An aspartate flanked by a phenylalanine and a leucine marked this site on the bacterial periplasmic divalent cation tolerance protein, placing a negative charge in a hydrophobic loop beside a helical surface. The binder was an antibody Fv, numbered here sequentially along each chain.

Target: MSSPPPLRLLFSTCPDPASAARIAQVLVEERLAACVSRLPGVHATYRWQDVVEQAEEVLLLIKTAADRIPALQQRLCELHPFDLPELIELEVAGGLPAYLQWVYAETREEP

Starting antibody: VH: QVQLQQSGPELEKPGASVKISCKASGYNFTNSSMNWVKQSHGKSLEWIGLIRIYMDSISYNQKFRGKATLTVDKSSSTAYMDLLSLTSEDSAVYFCARKSETQRGLAYWGSGTPVTVSS VL: DIELTQSPAIMSASPGEKVTMTCSASSSLFDIHWYQQKSGTSPKRWIYDTSKLASGVPGRFSGSGSGNSYSLTISSVEAEDDATYYCQQWDKPPYTFGSGTKVEIK

The predicted pose of the binder on its target:
């Protein structure tokens, strides 16, 4: 194999640490993500139904392969407490080849 | 306030189809999902499936694939469930239900639509 | 499918008694949700995320548990608690319900 598979970095936010931990656990166990980092202390300001609201959240940084994204989106929506969860996708332009290959290997459906 | 108004009781013959409606108000319908639940007389609740309106996706309980079809009309804030090829086993009360915007569990329930399949 | 087994199926209690019912899961869960249903009415969300009381639920109700075993407790039952209580898992589709525990107040 001469080039790494397409990889993605995803952002999501959770209203509390327990939800973030649950989602991270499931996504890695089911090989939908190779790694999910959880960053507490996120303060969100947003407009919702004409009201500016504030919330404390936990940010999820999700490392996965592009071909896992449809299944990951579905599973996230199943686990997430929000009706409309945040999920934003970024392309991975490059990285340490062995690390990128590890992300691909850990996100294969077959053991 | 959140309200889920379901269509009225249905009496049908075996082999027919029925379409149950659930009109939603008091929240942002298109940024949400709608669940459907069956309750047979004297039996527990069964989750039929849900439609995630914000992503146009449907998840079915495998038991109900080919039996139930979930759709929505976004302009009227109405969810629908079609039950196909009715048998006596489909006689039940059918509920629409949704979670709140931020909490898990089915927080809001319609009043239920009784469906009776006779003859 | 994740099976939820509720016990007992039916129980009787006198006003003021402590009542506990259980919900056992075939797979480890993060949380369980509980619903109260009175005859001829729609279910009402009663307890969510294992131990959080839904709005308007009396403080005599509590929920606990983890993994495969969960419970709902009424510290001192009242006549209005006469209902069937269902547990539900939301970890993995299909989002299954337990068979219910019917509480009869005498």
């Amino acid at each position: 194999m001469s080039s790494p598979p397409p990889l993605r970095l995803l952002f999501s936010t959770c209203p509390d640490p327990a939800s973030a931990a649950r989602i991270a656990q499931v996504l890695v166990e089911e090989r939908l993500a190779a790694c999910v980092s959880r960053l507490p202390g996120v303060h969100a300001t947003y407009r919702w139904q004409d009201v500016v609201e504030q919330a404390e959240e936990v940010l999820l940084l999700i490392k996965t392969a592009a071909d896992r994204i449809p299944a990951l989106q579905q599973r996230l929506c199943e686990l997430h407490p929000f009706d409309l969860p945040e999920l934003i996708e970024l392309e991975v332009a490059g990285g340490l080849p062995a690390y990128l290959q590890w992300v691909y290997a850990e996100t294969r459906e077959e053991p | 306030q959140v309200q889920l108004q379901q269509s009225g009781p249905e009496l049908e013959k075996p082999g027919a189809s029925v379409k149950i409606s659930c009109k939603a108000s008091g929240y942002n319908f298109t940024n949400s999902s709608m669940n459907w639940v069956k309750q047979s007389h004297g039996k527990s609740l069964e989750w039929i499936g849900l439609i995630r309106i914000y992503m146009d996706s449907i998840s079915y309980n495998q038991k109900f694939r080919g039996k139930a079809t979930l759709t929505v009309d976004k302009s009227s804030s109405t969810a629908y469930m079609d039950l196909l090829s009715l048998t006596s086993e489909d006689s039940a009360v059918y509920f629409c239900a949704r979670k709140s915007e931020t909490q898990r569990g089915l927080a809001y329930w319609g009043s239920g639509t009784p469906v009776t399949v006779s003859s | 499918d994740i099976e939820l087994t509720q016990s007992p199926a039916i129980m009787s209690a006198s006003p003021g008694e402590k009542v506990t019912m259980t919900c056992s899961a075939s797979s480890s869960l993060f949380d369980i949700h509980w619903y109260q249903q009175k005859s001829g009415t729609s279910p009402k969300r009663w307890i969510y995320d294992t131990s959080k009381l839904a709005s308007g639920v009396p403080g005599r109700f509590s929920g606990s548990g983890s993994g495969n075993s969960y419970s709902l407790t009424i510290s001192s039952v009242e006549a209005e608690d006469d209902a069937t209580y269902y547990c539900q898992q939301w970890d993995k589709p299909p989002y299954t319900f337990g068979s219910g525990t019917k509480v009869e107040i005498k």

All structures and effects of substitutions were inferred from computed models, with nothing measured.

At the start, heavy Arg98 and Lys99 formed salt bridges with that aspartate, target Asp83. CDR-H2 and CDR-L3 met the helix bearing target Gln74 to Glu78, while light Phe30 rested on target Arg22, Gln25 and Val26. Each mutant was built from, and compared with, the best design so far, called the template.

## Mutant 1: heavy 99 and 101

Heavy K99M with E101Y, in CDR-H3, was predicted to be strongly deleterious. No reliable binding mode emerged. Lys99 had bonded to target Asp83 and the Pro81 backbone, while Glu101 had touched Trp48 and shared a backbone hydrogen bond with Asp83. Methionine cannot form a salt bridge, a plausible cause, though the tyrosine may also have contributed.

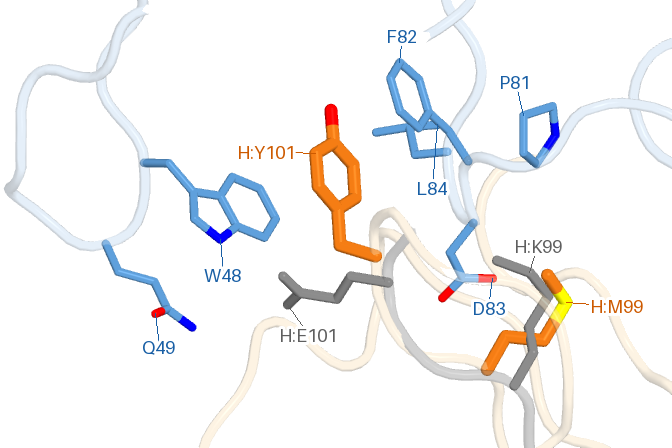
Heavy K99M and E101Y near target Trp48, Pro81 and Asp83, with old side chains gray, new ones orange and target residues blue. These views use one predicted model apiece and draw its polar contacts as dashes; some don't hold up in repeat predictions, and the text doesn't count them.

## Mutant 2: heavy 104 and light 93

The prediction for heavy R104N with light P93I was neutral. Asparagine kept the contact with target Pro81 and removed a positive charge near Arg22, and isoleucine lay against Glu78 as proline had. Easing the apparent repulsion brought no net gain in this pairing.

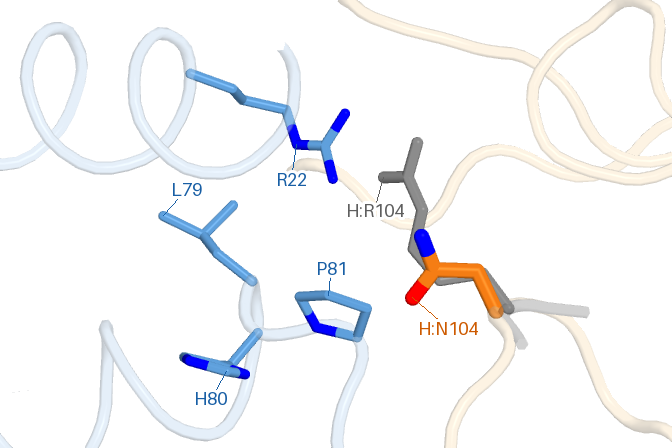
Heavy R104N near target Arg22 and Pro81.

## Mutant 3: heavy 32

Heavy S32D, in CDR-H1, was predicted to be deleterious. Both side chains only grazed target Asp83, but the antibody shifted. CDR-H1 gained hydrogen bonds to target Trp48 and Gln49, while heavy Arg98 lost its salt bridge and packing on target Cys77 and Leu84 was reduced. Position 32 may have had little tolerance for anything larger than serine, with like charges adding to the problem.

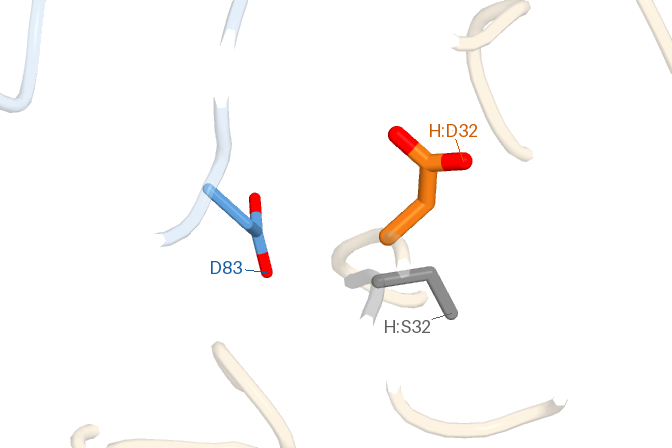
Heavy S32D near target Asp83, with the old binder laid onto the new pose.

## Mutant 4: heavy 33 and 99, light 93

Combining heavy S33K and K99I with light P93K was predicted to be highly deleterious. The complex could not be modelled with confidence. Lysines replaced compact residues near target Asp83 and Glu78, and the Lys99 salt bridge was again removed, but the three effects could not be separated.

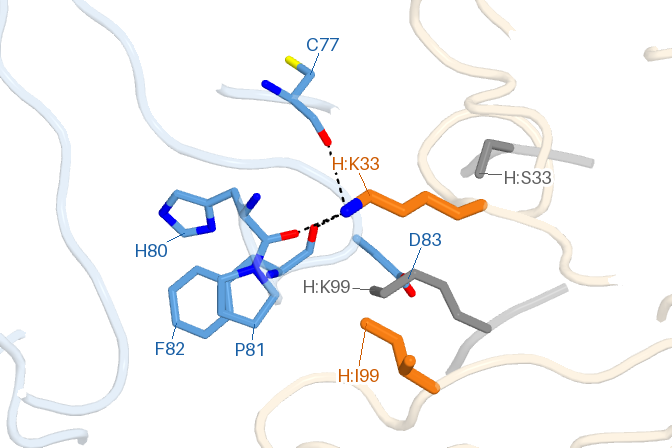
Heavy S33K and K99I near target Cys77, Pro81 and Asp83.

## Mutant 5: heavy 101 and 102

Heavy E101D with T102D was predicted to be beneficial, and this mutant became the template. Asp101 kept its contact with target Trp48 and its backbone bond to Asp83, and Asp102 still lay against Phe82. Heavy Ser33 gained a backbone hydrogen bond with Asp83, while light Tyr95 eased away from Glu78. The loop may have settled better, but the contacts offered no clear explanation.

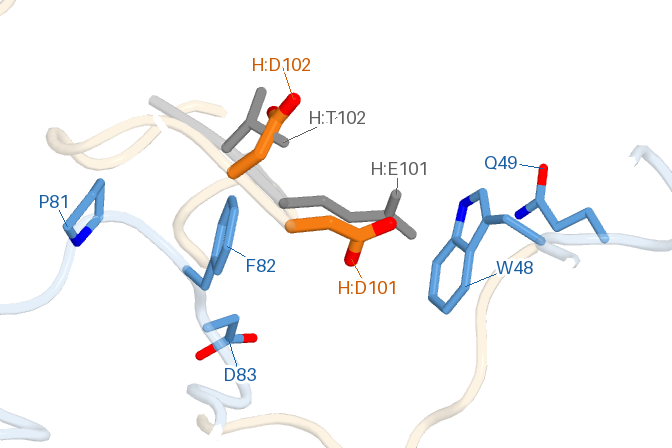
Heavy E101D and T102D near target Trp48, Phe82 and Asp83.

## Mutant 6: heavy 54 and 59, light 95

Together, heavy Y54F and S59R and light Y95F were predicted to be beneficial, and all three were carried forward. Phe54 stayed on target Cys77 and Leu84 but gave up tyrosine's Pro85 contact and hydrogen bond to the Asp83 backbone. Position 59 traded a hydrogen bond to Gln74 for a salt bridge with Glu78, against which light Phe95 now packed. Heavy Arg52 also paired with Glu78, while heavy Ser33 lost its bonds to Asp83. Closer engagement of the helix probably outweighed those losses.

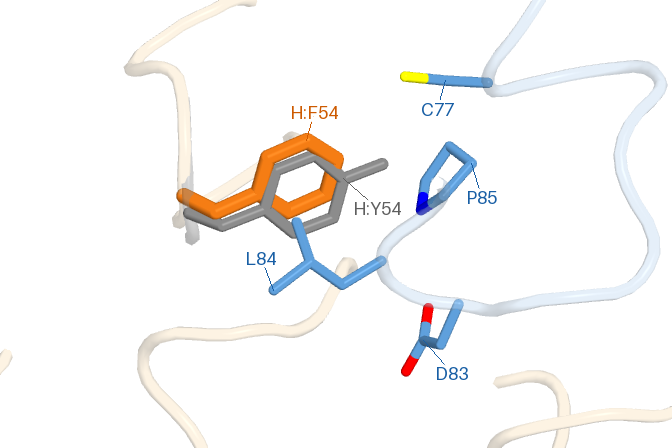
Heavy Y54F near target Cys77, Asp83, Leu84 and Pro85.

## Mutant 7: heavy 32 and light 95

A strongly deleterious effect was predicted for heavy S32T with light F95L. Threonine pressed closer to target Asp83, whereas leucine lost the ring's contact with Glu78. Light Trp90 gained packing on Glu78 but lost its hydrogen bond to that backbone. Either crowding at 32 or a gap at 95 could have been responsible.

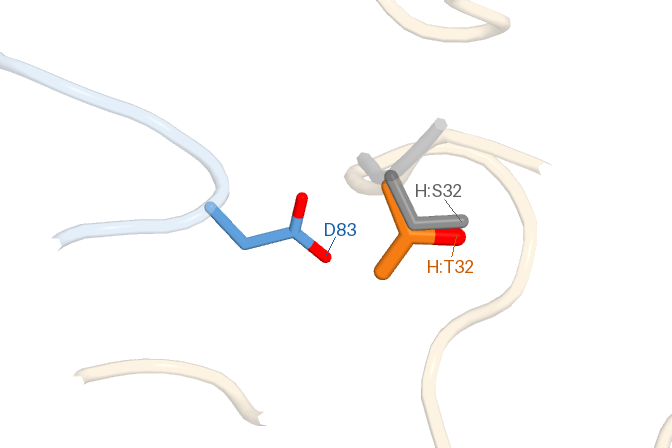
Heavy S32T beside target Asp83.

## Mutant 8: heavy 33, 102 and 104

Heavy S33K, D102E and R104Y were jointly predicted to be very deleterious. Lys33 bonded to the backbone of target Cys77, Glu102 remained on Phe82, and Tyr104 left Arg22 to lie along Leu79, His80 and Pro81, bonding to the Leu79 backbone. However, heavy Asp101 lost its backbone bond to Asp83, suggesting that the bulkier residues had disturbed CDR-H3.

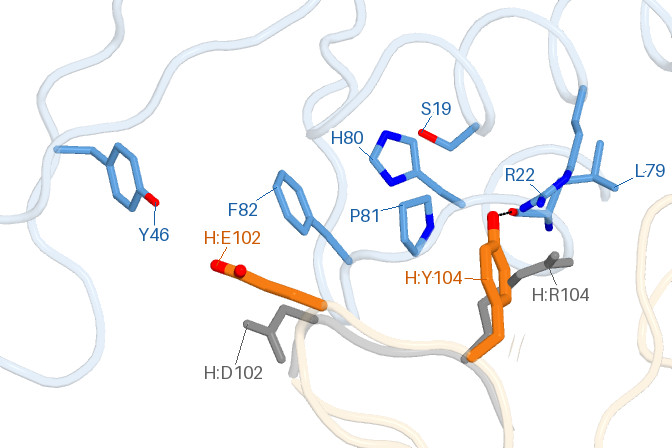
Heavy R104Y and D102E near target Arg22, Leu79, Pro81 and Phe82.

## Mutant 9: heavy 52, 59 and 106

Heavy R52F, R59S and L106F came out neutral in the prediction. Both arginine salt bridges to target Glu78 disappeared, but Phe52 still covered Gln74, Cys77 and Glu78. Heavy Met55 reached Cys77 and heavy Ser57 bonded to Gln74, while position 106 stayed clear of the target. Packing and hydrogen bonding apparently compensated for the lost charges.

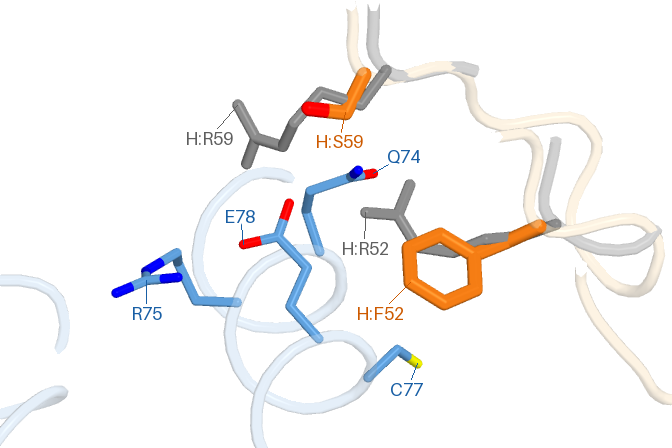
Heavy R52F and R59S near target Gln74, Cys77 and Glu78.

## Mutant 10: heavy 32 and 33, light 91

Heavy S32R and S33H with light D91Q were predicted to be deleterious. Arg32 formed a salt bridge with target Asp83 and heavy Lys99 regained its own, while His33 only brushed Cys77 and Asp83. Light Gln91 preserved the backbone bond to Arg75. These contacts did not explain the decline, though enlarging the serines may have caused crowding.

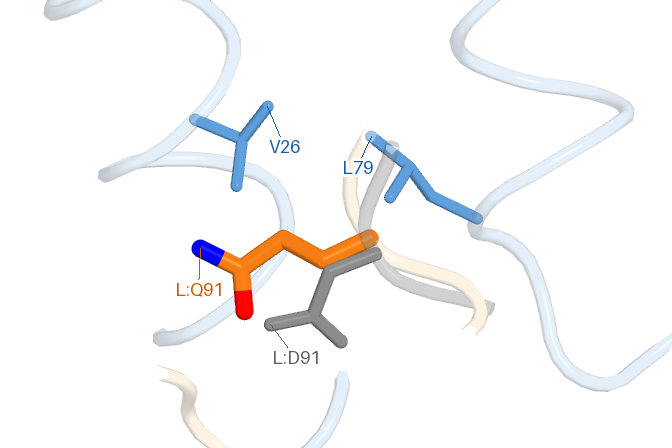
Light D91Q near target Val26 and Leu79.

## Mutant 11: heavy 102

Reverting with heavy D102T was predicted to be neutral. Threonine sat against target Phe82 just as aspartate had, so the negative charge seemed dispensable. The template kept Asp102.

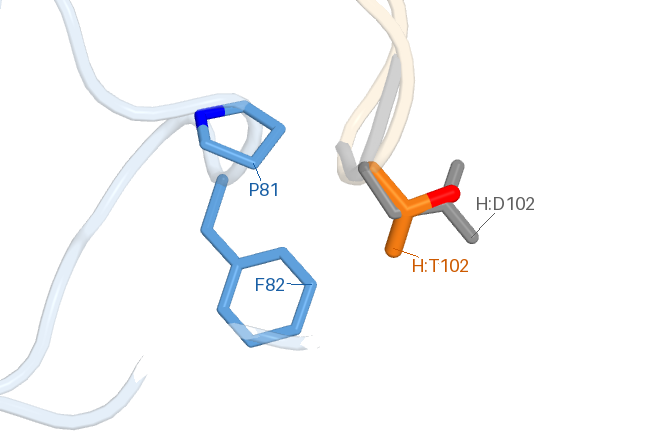
Heavy D102T near target Pro81 and Phe82.

## Mutant 12: heavy 104

On its own, heavy R104D was predicted to be strongly deleterious. The model found no dependable arrangement of the complex, although aspartate might have been expected to attract target Arg22. Arginine had packed on Arg22 and Pro81. Since asparagine was tolerated in mutant 2, lost length seemed an incomplete explanation, and another negative charge near heavy Asp101 and Asp102 may have mattered.

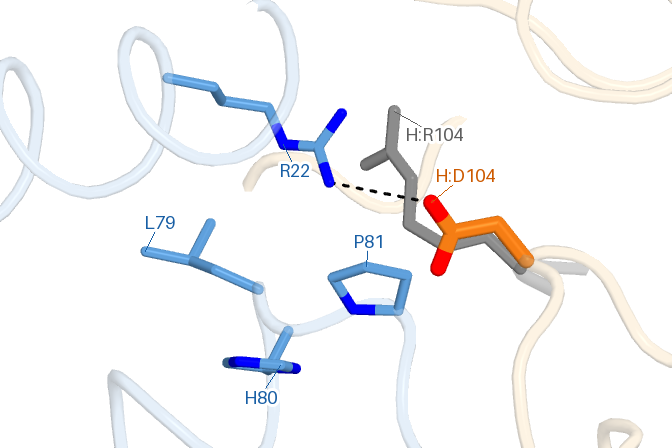
Heavy R104D near target Arg22 and Pro81.

## Mutant 13: heavy 59 and 100, light 93

For heavy R59N and S100H with light P93I, the predicted effect was severely deleterious. Asn59 lost the salt bridge to target Glu78, and heavy Arg52 lost its own along with packing on Gln74 and Glu78. His100 remained peripheral, and light Ile93 moved against Glu78. Unlike in mutant 9, CDR-H2 seemed to gain little to replace its hold on the helix.

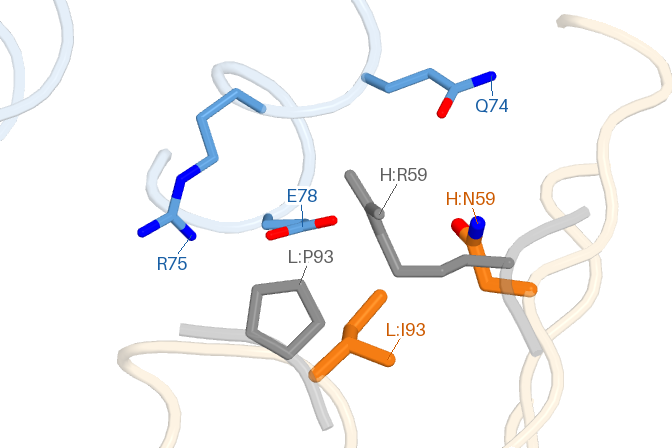
Heavy R59N and light P93I near target Gln74, Arg75 and Glu78.

## Mutant 14: heavy 31 and 104

Two leucines, heavy N31L and R104L, were predicted to be deleterious. Leu31 retained the contact with target Leu84, and Leu104 kept Pro81 but no longer reached Arg22. Heavy Ser32 gained a hydrogen bond to Asp83. The added hydrophobicity bought no new packing, and the cause of the decline remained unclear.

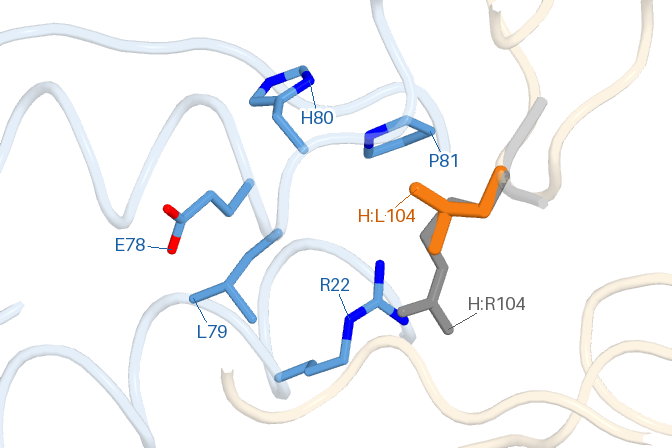
Heavy R104L near target Arg22 and Pro81.

## Mutant 15: heavy 52

Heavy R52I was predicted to be beneficial and gave the new template. Isoleucine kept the packing on target Gln74 and Cys77 while surrendering the salt bridge to Glu78. Heavy Ser57 gained a hydrogen bond to Gln74, and heavy Lys99 recovered its salt bridge with Asp83. With heavy Arg59 already pairing with Glu78, a compact nonpolar residue probably fitted better than a second arginine.

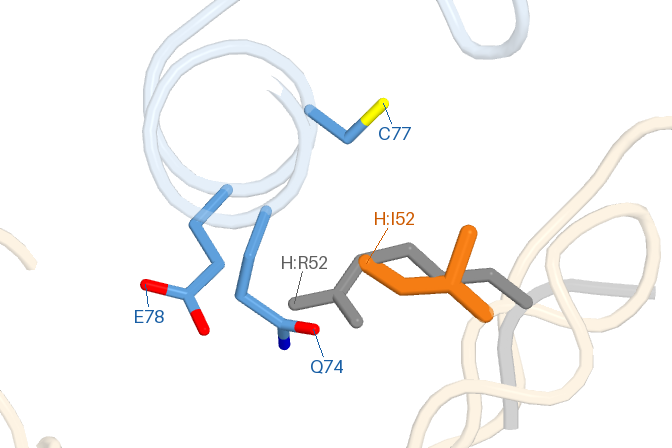
Heavy R52I near target Gln74, Cys77 and Glu78.

## Mutant 16: heavy 31, 54 and 59

Heavy N31S, F54H and R59K were predicted to be highly deleterious as a set. No convincing complex was obtained. Asn31 and Phe54 had covered target Leu84, Phe54 had also met Cys77, and Arg59 had held Glu78. Smaller or more polar replacements may have weakened several supports at once.

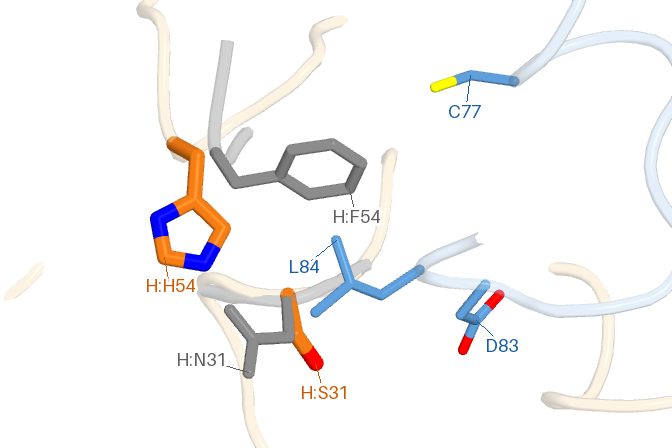
Heavy F54H and N31S near target Cys77, Asp83 and Leu84, with the mutant laid onto the template's pose.

## Mutant 17: heavy 28 and 101

Heavy N28T with D101E was predicted to have a neutral effect. Position 28 made no lasting target contact either way. Glutamate preserved the backbone bond to target Asp83 without aspartate's close approach of like charges, suggesting that either acid could serve.

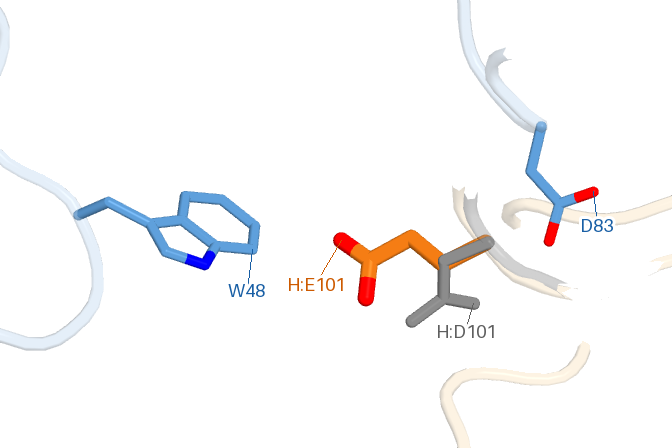
Heavy D101E near target Trp48 and Asp83.

## The resulting antibody

Mutant 15 was the best overall, with a confidently modelled interface and a large predicted improvement over the start. It carried heavy R52I, Y54F, S59R, E101D and T102D, plus light Y95F.

Final antibody: VH: QVQLQQSGPELEKPGASVKISCKASGYNFTNSSMNWVKQSHGKSLEWIGLIIIFMDSIRYNQKFRGKATLTVDKSSSTAYMDLLSLTSEDSAVYFCARKSDDQRGLAYWGSGTPVTVSS VL: DIELTQSPAIMSASPGEKVTMTCSASSSLFDIHWYQQKSGTSPKRWIYDTSKLASGVPGRFSGSGSGNSYSLTISSVEAEDDATYYCQQWDKPPFTFGSGTKVEIK

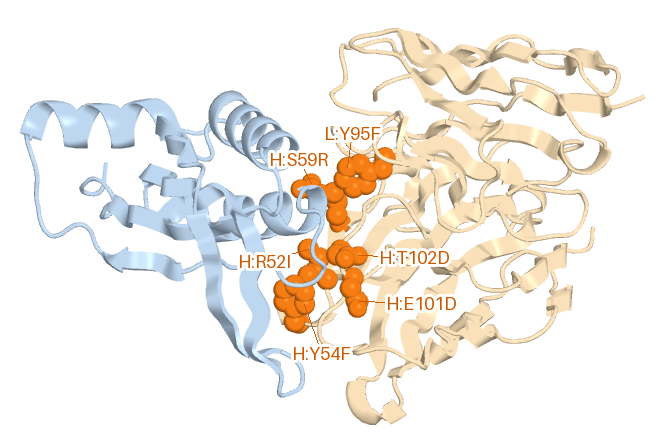
The final complex, with the target pale blue, the binder pale orange and side chains that differ from the start as orange spheres.

The predictions favored meeting target Asp83 with positive charges at heavy 98 and 99, supported by backbone bonds from heavy 101 to Asp83 and heavy 103 to Pro81. Either acid served at heavy 101, and aspartate or threonine at 102. Target Cys77 and Leu84 suited nonpolar cover from heavy Ile52 and Phe54, with heavy Ser57 bonding to Gln74. Target Glu78 was well served by one arginine at heavy 59 and an aromatic ring at light 95, although these were never tested singly. Light Phe30, never varied, covered the neighboring helix.

The models argued against aspartate at heavy 104 and, mostly from combined substitutions, against replacing heavy Lys99 or enlarging heavy Ser32 and Ser33. They favored side chains that fitted while preserving the surrounding bonds, and an extra salt bridge did not guarantee a predicted gain.